The target is the UPF0301 protein MED297_14077 from Reinekea.

Target sequence: MNLNHHFLIAMPQMGDPVFSGTLTYLVQHDEQGALGLIVNRPLNLNLEEVFESSELSGYSPRTGSKPVYHGGPVAQEQGFILHPPTEQTWISSLSNEQLVLTTSRDMLEAIAQDEGPERFLFCLGYSGWSPGQLEEELKENAWLTVEANEAIIFQDDEVGKYQHALSDLGIDLATLSGHGGLA

Starting binder sequence: MKYKFRFLGIKSEKAKEIAKEFMEEVDEIDEDDILEFQELEREFFRKGVFPFIDFDGELVVQEIQ

The predicted pose of the binder on its target:
């Protein structure tokens, strides 16, 4: 089973408050585990705070006002930037053929100067799974899975991201508590 | 290697050994060959660690989970 470029939709019976109500994008999923980003949990800070702490100036007010997201509980002091492929090569990136996760300063500098990807999601931290862990959680009906829709990731409506992912499965919110996973 | 190197969130002895292997292999590649560096990052991701260069230019090795 390979769930690269899929959403994990947290089921209502998910007891972990970190993931309750979340939509998570899986960047990578293989035998050694999984790496994903929560895409619908904005923090109470904007990119201007990241630029200033990184000693970057000259960014536009529009760029500086973009939200920072909680990507998950692992490495919460580190920035993880999810974006579509670009013609430029960035110093440090992990690609799944559909989207790219970039962590290096050259990307942050490019975004500050409006020279970065047109669309991106800036996360602090990521979500990680040990070998077999995600598969076991799927058996326990913790998540629904659906192929990711890039438009959902990069839209501004955070509440709508979860609902739109359910809609891609043909599921409305009222019936969610009665459905199990597809194990 | 021009980058400062650190381990971040490495908990297991196996992951520490893999991280040390990464450090040795990154020293053998051309410092300016971004594509070769990224290929090494992907190789070691498949071994269970997540190596990357952060906003401070530090080479971080993180245990996936």
């Amino acid at each position: 089973m390979n769930l690269n470029h899929h959403f994990l939709i947290a089921m209502p019976q998910m007891g972990d408050p970190v993931f309750s109500g979340t939509l998570t994008y899986l960047v990578q999923h293989d035998e050694q585990g999984a790496l994903g980003l929560i895409v619908n949990r904005p923090l109470n800070l904007n990119l201007e705070e990241v630029f200033e702490s990184s000693e970057l100036s000259g960014y536009s007010p529009r760029t500086g006002s973009k939200p920072v997201y909680h990507g998950g509980p692992v490495a919460q002091e580190q920035g993880f930037i999810l974006h579509p492929p670009t013609e430029q090569t960035w110093i440090s990136s992990l690609s799944n053929e559909q989207l790219v996760l970039t962590t290096s300063r050259d990307m942050l500098e490019a975004i500050a100067q409006d020279e970065g990807p047109e669309r991106f999601l800036f996360c602090l931290g990521y979500s990680g799974w040990s070998p077999g862990q995600l598969e076991e959680e799927l058996k326990e009906n913790a998540w629904l899975t659906v192929e990711a829709n890039e438009a959902i990731i990069f839209q501004d409506d955070e509440v709508g991201k979860y609902q739109h992912a359910l809609s891609d499965l043909g599921i409305d919110l009222a019936t969610l508590s009665g459905h199990g996973g597809l194990a | 290697m021009k980058y400062k190197f650190r381990f971040l969130g490495i908990k297991s002895e196996k992951a520490k050994e893999i991280a040390k292997e990464f450090m040795e292999e990154v020293d053998e590649i051309d410092e300016d060959d971004i594509l070769e560096f990224q290929e090494l990052e992907r190789e070691f991701f498949r071994k269970g660690v997540f190596p990357f260069i952060d906003f401070d230019g530090e080479l971080v090795v993180q245990e996936i989970q």

All structures and binding effects described here are computed predictions, not experimental measurements.

## Step 1: I34N, Q38N, Q62H

What happens when the binder takes I34N and Q38N in its second helix and Q62H in its third strand?

Prediction: The modelled interaction gets stronger, and this design becomes the baseline. N34 keeps isoleucine's contacts with target T89 and I91, adds W90, and hydrogen-bonds to T89, something a hydrocarbon side chain cannot do. The shorter N38 bonds to the target backbone at I91 instead of W90. Where Q62 rested against target V74 and Y126, H62 touches A75 and hydrogen-bonds to Y126.

The binder's tail loses contacts with target Y126 and W129, while binder L35 gains one with T89. The new hydrogen bonds may outweigh the losses, but no single replacement can take the credit.

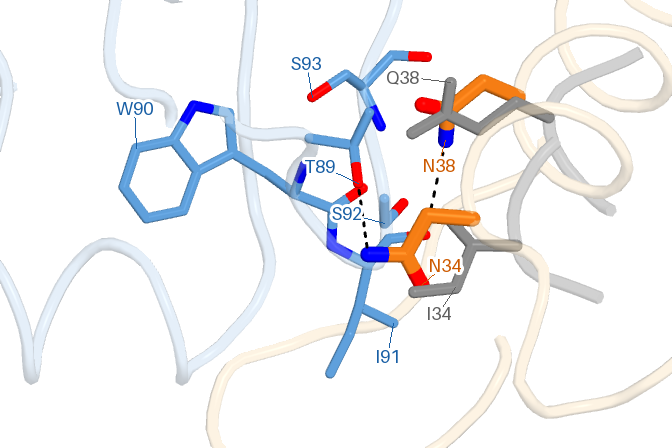
I34N and Q38N beside target T89 to S93, with old side chains in gray, new ones in orange and target residues in blue. Only one of the repeated predictions is pictured each time, with dashes for its possible hydrogen bonds; a bond that most other predictions lack is treated as absent in the text.

## Step 2: F37I, R42L, F55R

How does the binder fare with F37I and R42L in the second helix and F55R in a loop?

Prediction: It ranks far worse than the baseline, with no reliable bound arrangement. In the baseline, F55 nestles among target G79, I81, T103, S104, L108 and F122. Burying a charged arginine in this largely nonpolar pocket is a plausible cause, although F37's contact with target S92 and the peripheral R42 are also in play.

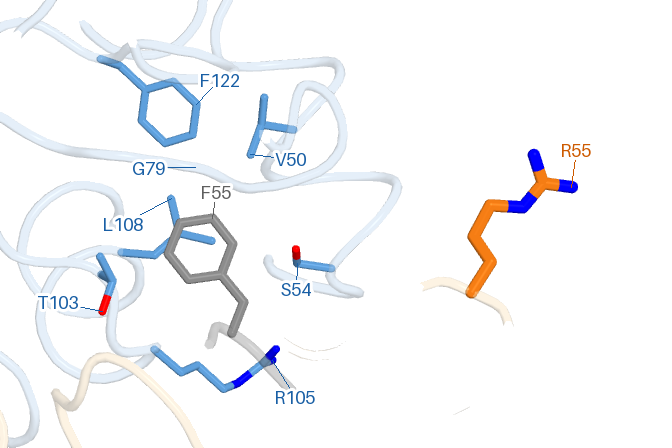
F55R laid onto the baseline pose, near target G79, T103, R105, L108 and F122.

## Step 3: E41R, I53F, F55I

What about E41R in the binder's second helix, I53F in its second strand and F55I in the following loop?

Prediction: The modelled interaction gets much weaker, and the binder cannot be placed with confidence. Baseline E41 hydrogen-bonds to target S92 and S93, and I53 makes backbone hydrogen bonds with S92, T103 and S104. A bulky ring could disturb that strand, and branched isoleucine may fill F55's pocket poorly. Neither effect can be separated from the charge reversal at 41.

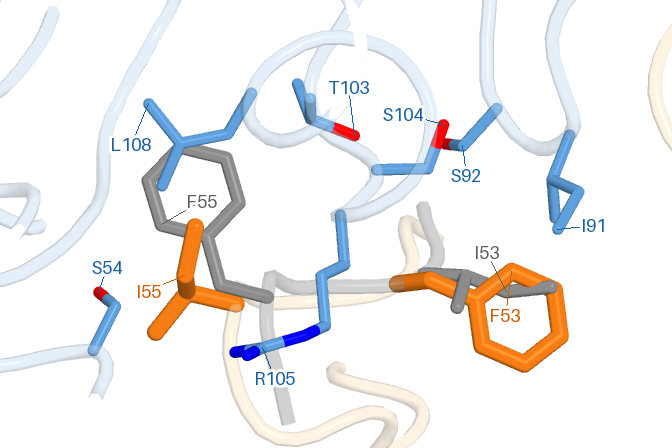
F55I and I53F with target I91, S92, T103, S104 and L108.

## Step 4: L35P, E41R, Q65R

What follows from L35P and E41R in the second helix, plus Q65R at the binder's tip?

Prediction: The design ranks far worse, and no convincing complex emerges. Binder L35 had rested on target T89, while Q65 only grazed the area around target S130. Proline lacks the backbone NH that helices use for hydrogen bonding, so it may distort this stretch. E41R, which again alters the partner of target S92, is also a suspect.

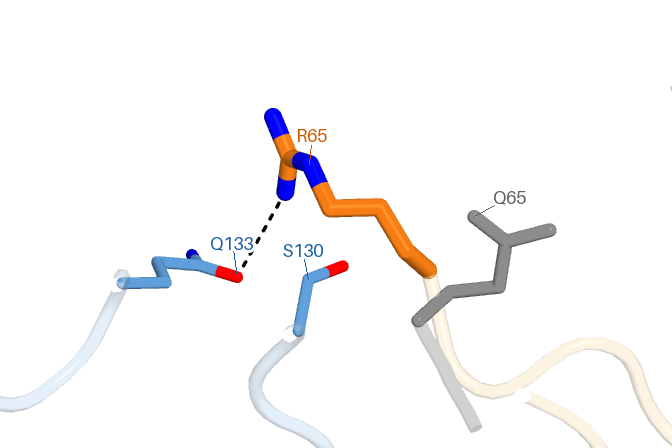
Q65R near target S130 and Q133.

## Step 5: R46N, H62Y

Does pairing R46N in the binder's second helix with H62Y in its third strand change anything?

Prediction: The ranking is about the same, so the baseline stays. Like arginine, N46 merely brushes target D30 and Q32. Y62 gives up the hydrogen bond to target Y126 but spreads its larger ring over V74 as well as A75. Binder I64 gains a contact with target G33, and I53 loses its backbone bond to target S104. These trades seem to cancel.

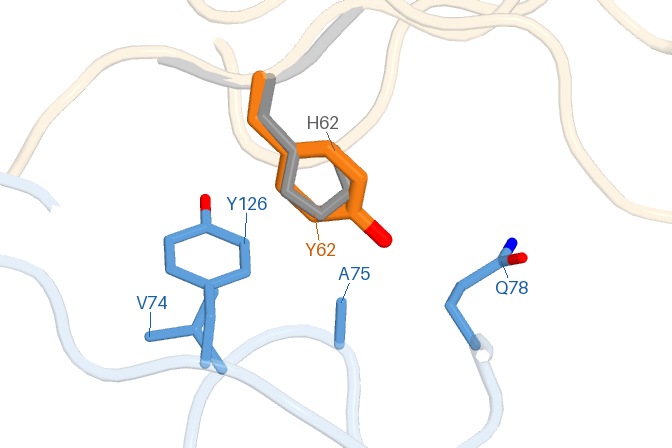
H62Y among target V74, A75, Q78 and Y126.

## Step 6: R6L, E41D, F50Y

How do R6L in the binder's first strand, E41D in its second helix and F50Y in its second strand play out?

Prediction: The modelled interaction becomes far weaker, leaving the binding position uncertain. F50 had sat against target L35, F80 and Y126, a greasy patch where tyrosine's hydroxyl might be buried without a partner. The shorter aspartate may also suit target S92 less well. R6 had hardly reached target Q78, making it a less obvious cause.

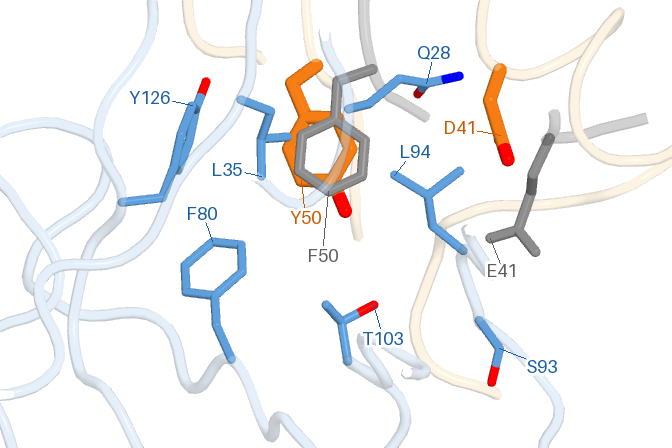
F50Y and E41D with target L35, F80, S93, L94 and Y126.

## Step 7: R46I, G48Y, F55H

What is the effect of R46I in the binder's second helix, with G48Y and F55H in its loops?

Prediction: This variant ranks far worse and has no trustworthy docked structure. Histidine is smaller and more polar than phenylalanine, probably a poor match for target I81, L108 and F122. R46 and G48 had only skimmed the target near Q32, though replacing a flexible glycine could strain the binder's loop.

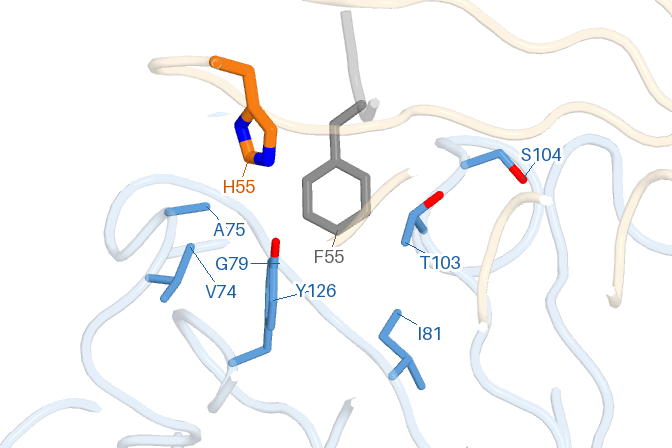
F55H laid onto the baseline pose, near target G79, I81, T103 and S104.

## Step 8: L35N, N38Q

What if the binder's second helix takes L35N and regains its original glutamine through N38Q?

Prediction: The modelled interaction gets weaker. Q38 bonds to the backbone of target W90 instead of I91 and touches S93. N35 barely reaches target T89, which leucine had covered, and binder N34 also stops packing there. A looser fit around T89 is a reasonable explanation, though either replacement could contribute.

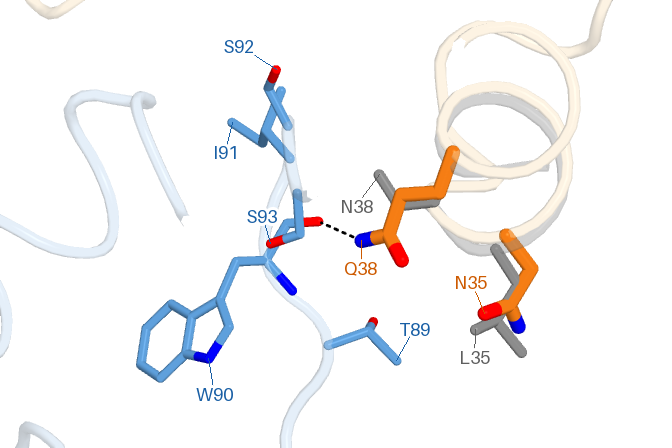
N38Q and L35N alongside target T89 to S93.

## Step 9: E41Y, I53Q, D54S

Where does the binder land with E41Y in the second helix and I53Q and D54S in the second strand?

Prediction: It ranks about level with the baseline, which is kept. Y41 still leans on target S92 but loses glutamate's hydrogen bonds. Q53 touches target I91 and retains the backbone bonds with S92 and T103, though not S104. S54 stays marginal.

Nearby, binder N34 loses its bond to target T89, and N38 switches its bond from target I91 to S93. This polar network appears able to rearrange, and neither E41 nor I53 is indispensable in this combination.

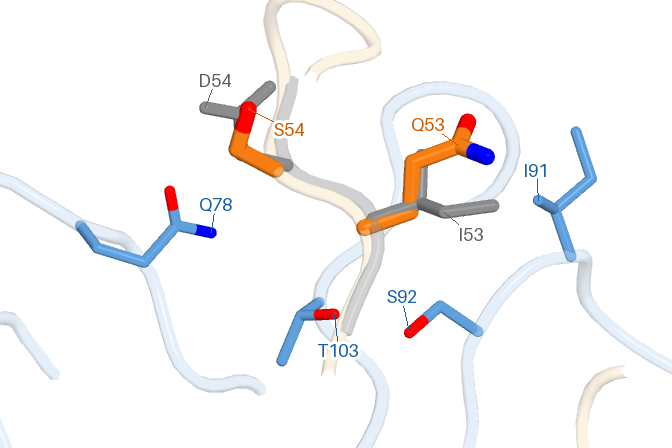
I53Q and D54S with target Q78, I91, S92 and T103.

## Step 10: F45Y, G48S, E63K

How does the binder respond to F45Y in the second helix, G48S in the next loop and E63K in the third strand?

Prediction: Its ranking is far worse, with no dependable placement on the target. F45 had pressed against target Q28, L35 and L94, and an added hydroxyl may sit badly beside those leucines. G48 and E63 had made little contact, but the loss of glycine or the reversed charge could also matter.

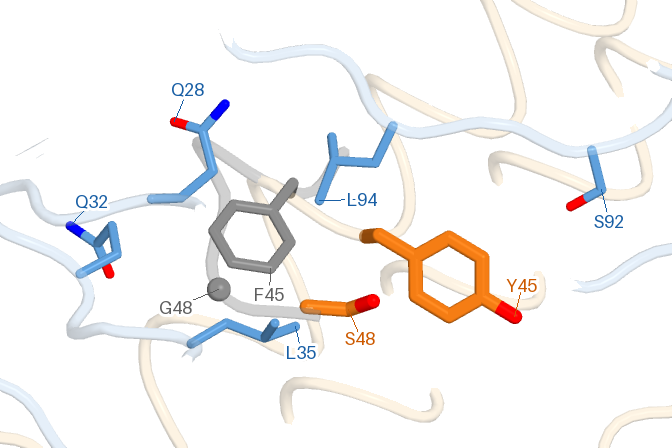
F45Y and G48S laid onto the baseline pose, near target Q28, Q32, L35 and L94.

## Step 11: N38P, D54S

What comes of N38P in the binder's second helix together with D54S in its second strand?

Prediction: The modelled interaction weakens. P38 loses asparagine's hydrogen bond to the backbone of target I91, and binder N34 loses its hold on target T89 and W90. S54 remains at the fringe, as in step 9. Proline is the likelier cause, since it removes a hydrogen-bonding side chain and can bend a helix.

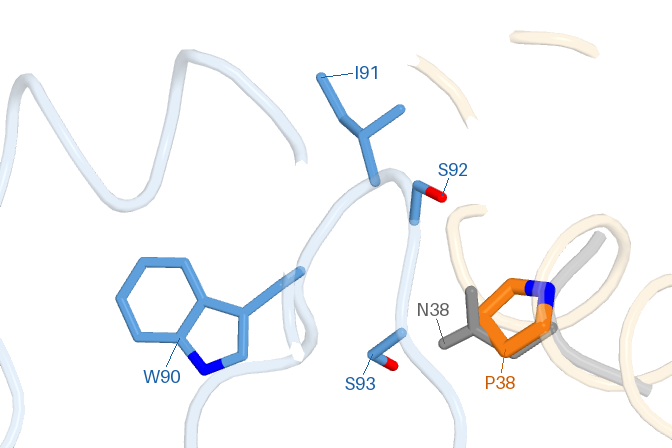
N38P opposite target W90, I91, S92 and S93.

## Step 12: D54I, I64L

Do D54I in the second strand and I64L in the binder's tail make a difference?

Prediction: The modelled interaction is essentially unchanged, and neither replacement is kept. Both positions go from glancing to closer contact, I54 with target Q78 and L64 with target G33. Binder F55 also reaches target R105, while F52 loses target Q78. Extra contact at these edges apparently adds little.

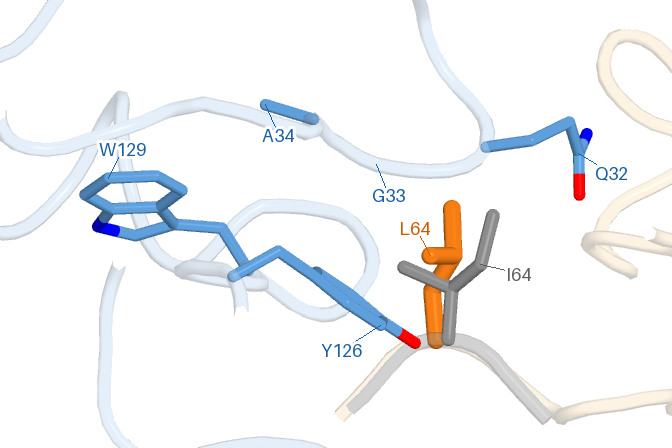
I64L near target Q32, G33, A34, Y126 and W129.

## Step 13: F52Y, I53N, D54K

What happens when F52Y, I53N and D54K rewrite consecutive residues of the binder's second strand?

Prediction: The result ranks far worse, and its bound geometry is unresolved. F52 had lain against target Q78, F80 and T103, where a hydroxyl may not fit. Asparagine favors strands less than isoleucine does, which could unsettle the backbone bonds at 53. K54 also reverses a charge near target R105, so the blame cannot be assigned.

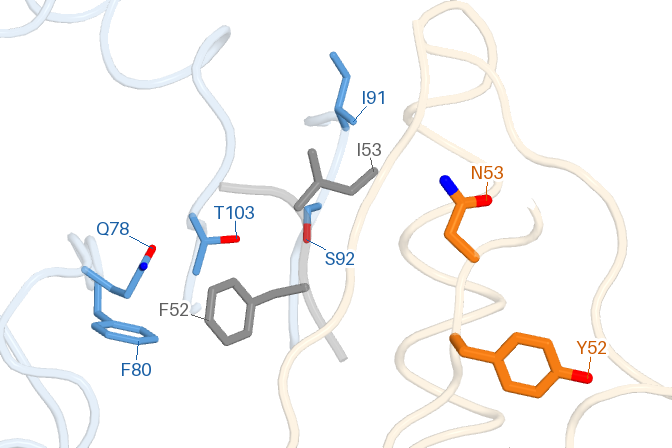
F52Y and I53N laid onto the baseline pose, with target Q78, F80, I91, S92 and T103.

## Step 14: L8E, R42Q

How do L8E in the binder's first strand and R42Q in its second helix fare?

Prediction: The design ranks better and becomes the new baseline. R42 had only brushed target L94 and S95, whereas Q42 hydrogen-bonds to the S95 backbone, a natural partner for a neutral amide. Binder I64 gains target G33 as F37 loses target S92. Position 8 has no consistent target contact before or after, so Q42 offers the more visible explanation, although it is not tested alone.

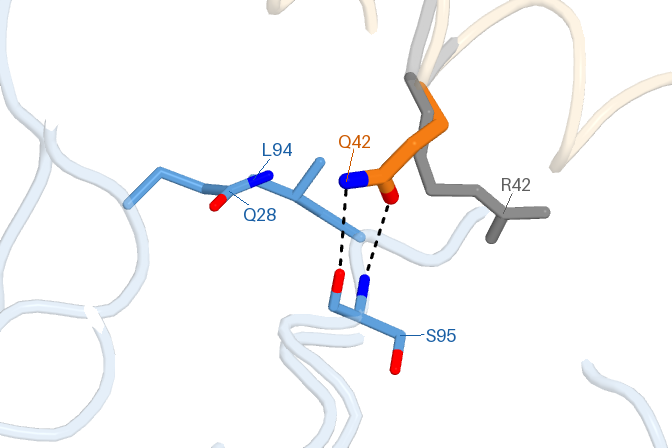
R42Q with target Q28, L94 and S95.

## Step 15: L35E, F55M

What do L35E in the binder's second helix and F55M in its loop do?

Prediction: The modelled interaction holds about steady, and the baseline stands. E35 touches target T89 as leucine did. M55 keeps most of phenylalanine's contacts, including target I81, L108 and F122, and adds a backbone bond with T103, while binder I53 loses its bond to target S104. Flexible, nonpolar methionine seems able to adapt to this pocket.

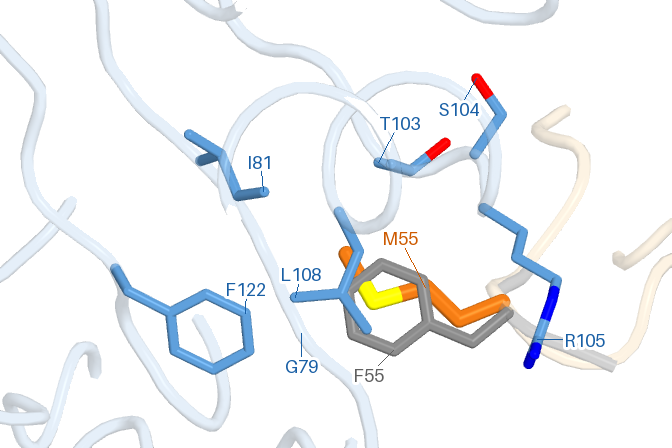
F55M among target G79, I81, T103, R105, L108 and F122.

## The resulting design

The best design overall comes from step 14 and carries L8E, I34N, Q38N, R42Q and Q62H. It ranks far better than the start, and its interface is predicted with confidence.

Final binder sequence: MKYKFRFEGIKSEKAKEIAKEFMEEVDEIDEDDNLEFNELEQEFFRKGVFPFIDFDGELVVHEIQ

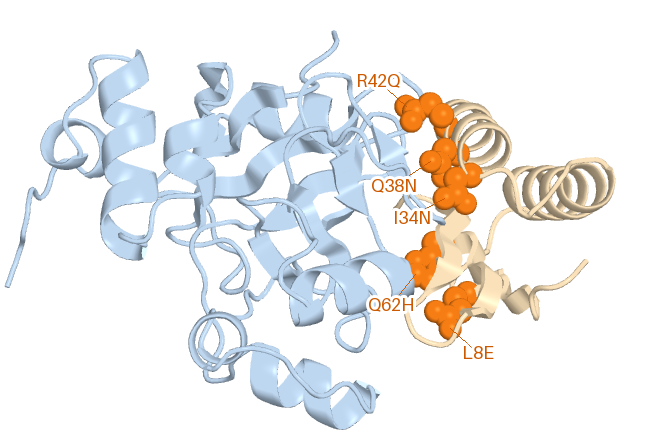
The whole final complex, with the target in pale blue, the binder in pale orange and side chains that differ from the start as orange spheres.

## What this target wants

The predictions favor a nonpolar core: binder F45 against target L35 and L94, F50 and F52 around target F80, and F55 in the pocket lined by target I81, L108 and F122. Methionine is tolerated at 55. Alongside this core, binder position 53 makes backbone hydrogen bonds with target S92 and T103, which both isoleucine and glutamine support.

Along target T89 to S95, the favored helix offers neutral amides for hydrogen bonding, namely N34, N38 and Q42, with a side chain at 35 that reaches T89, such as leucine or glutamate. Binder E41 and H62 add hydrogen bonds, though designs with tyrosine at either position can rank similarly.

The predictions argue against proline in that helix, tyrosine at 45, 50 or 52, arginine, histidine or isoleucine at 55, arginine at 41, and replacing G48. Each of these appears only alongside other replacements, so they are cautions rather than isolated effects.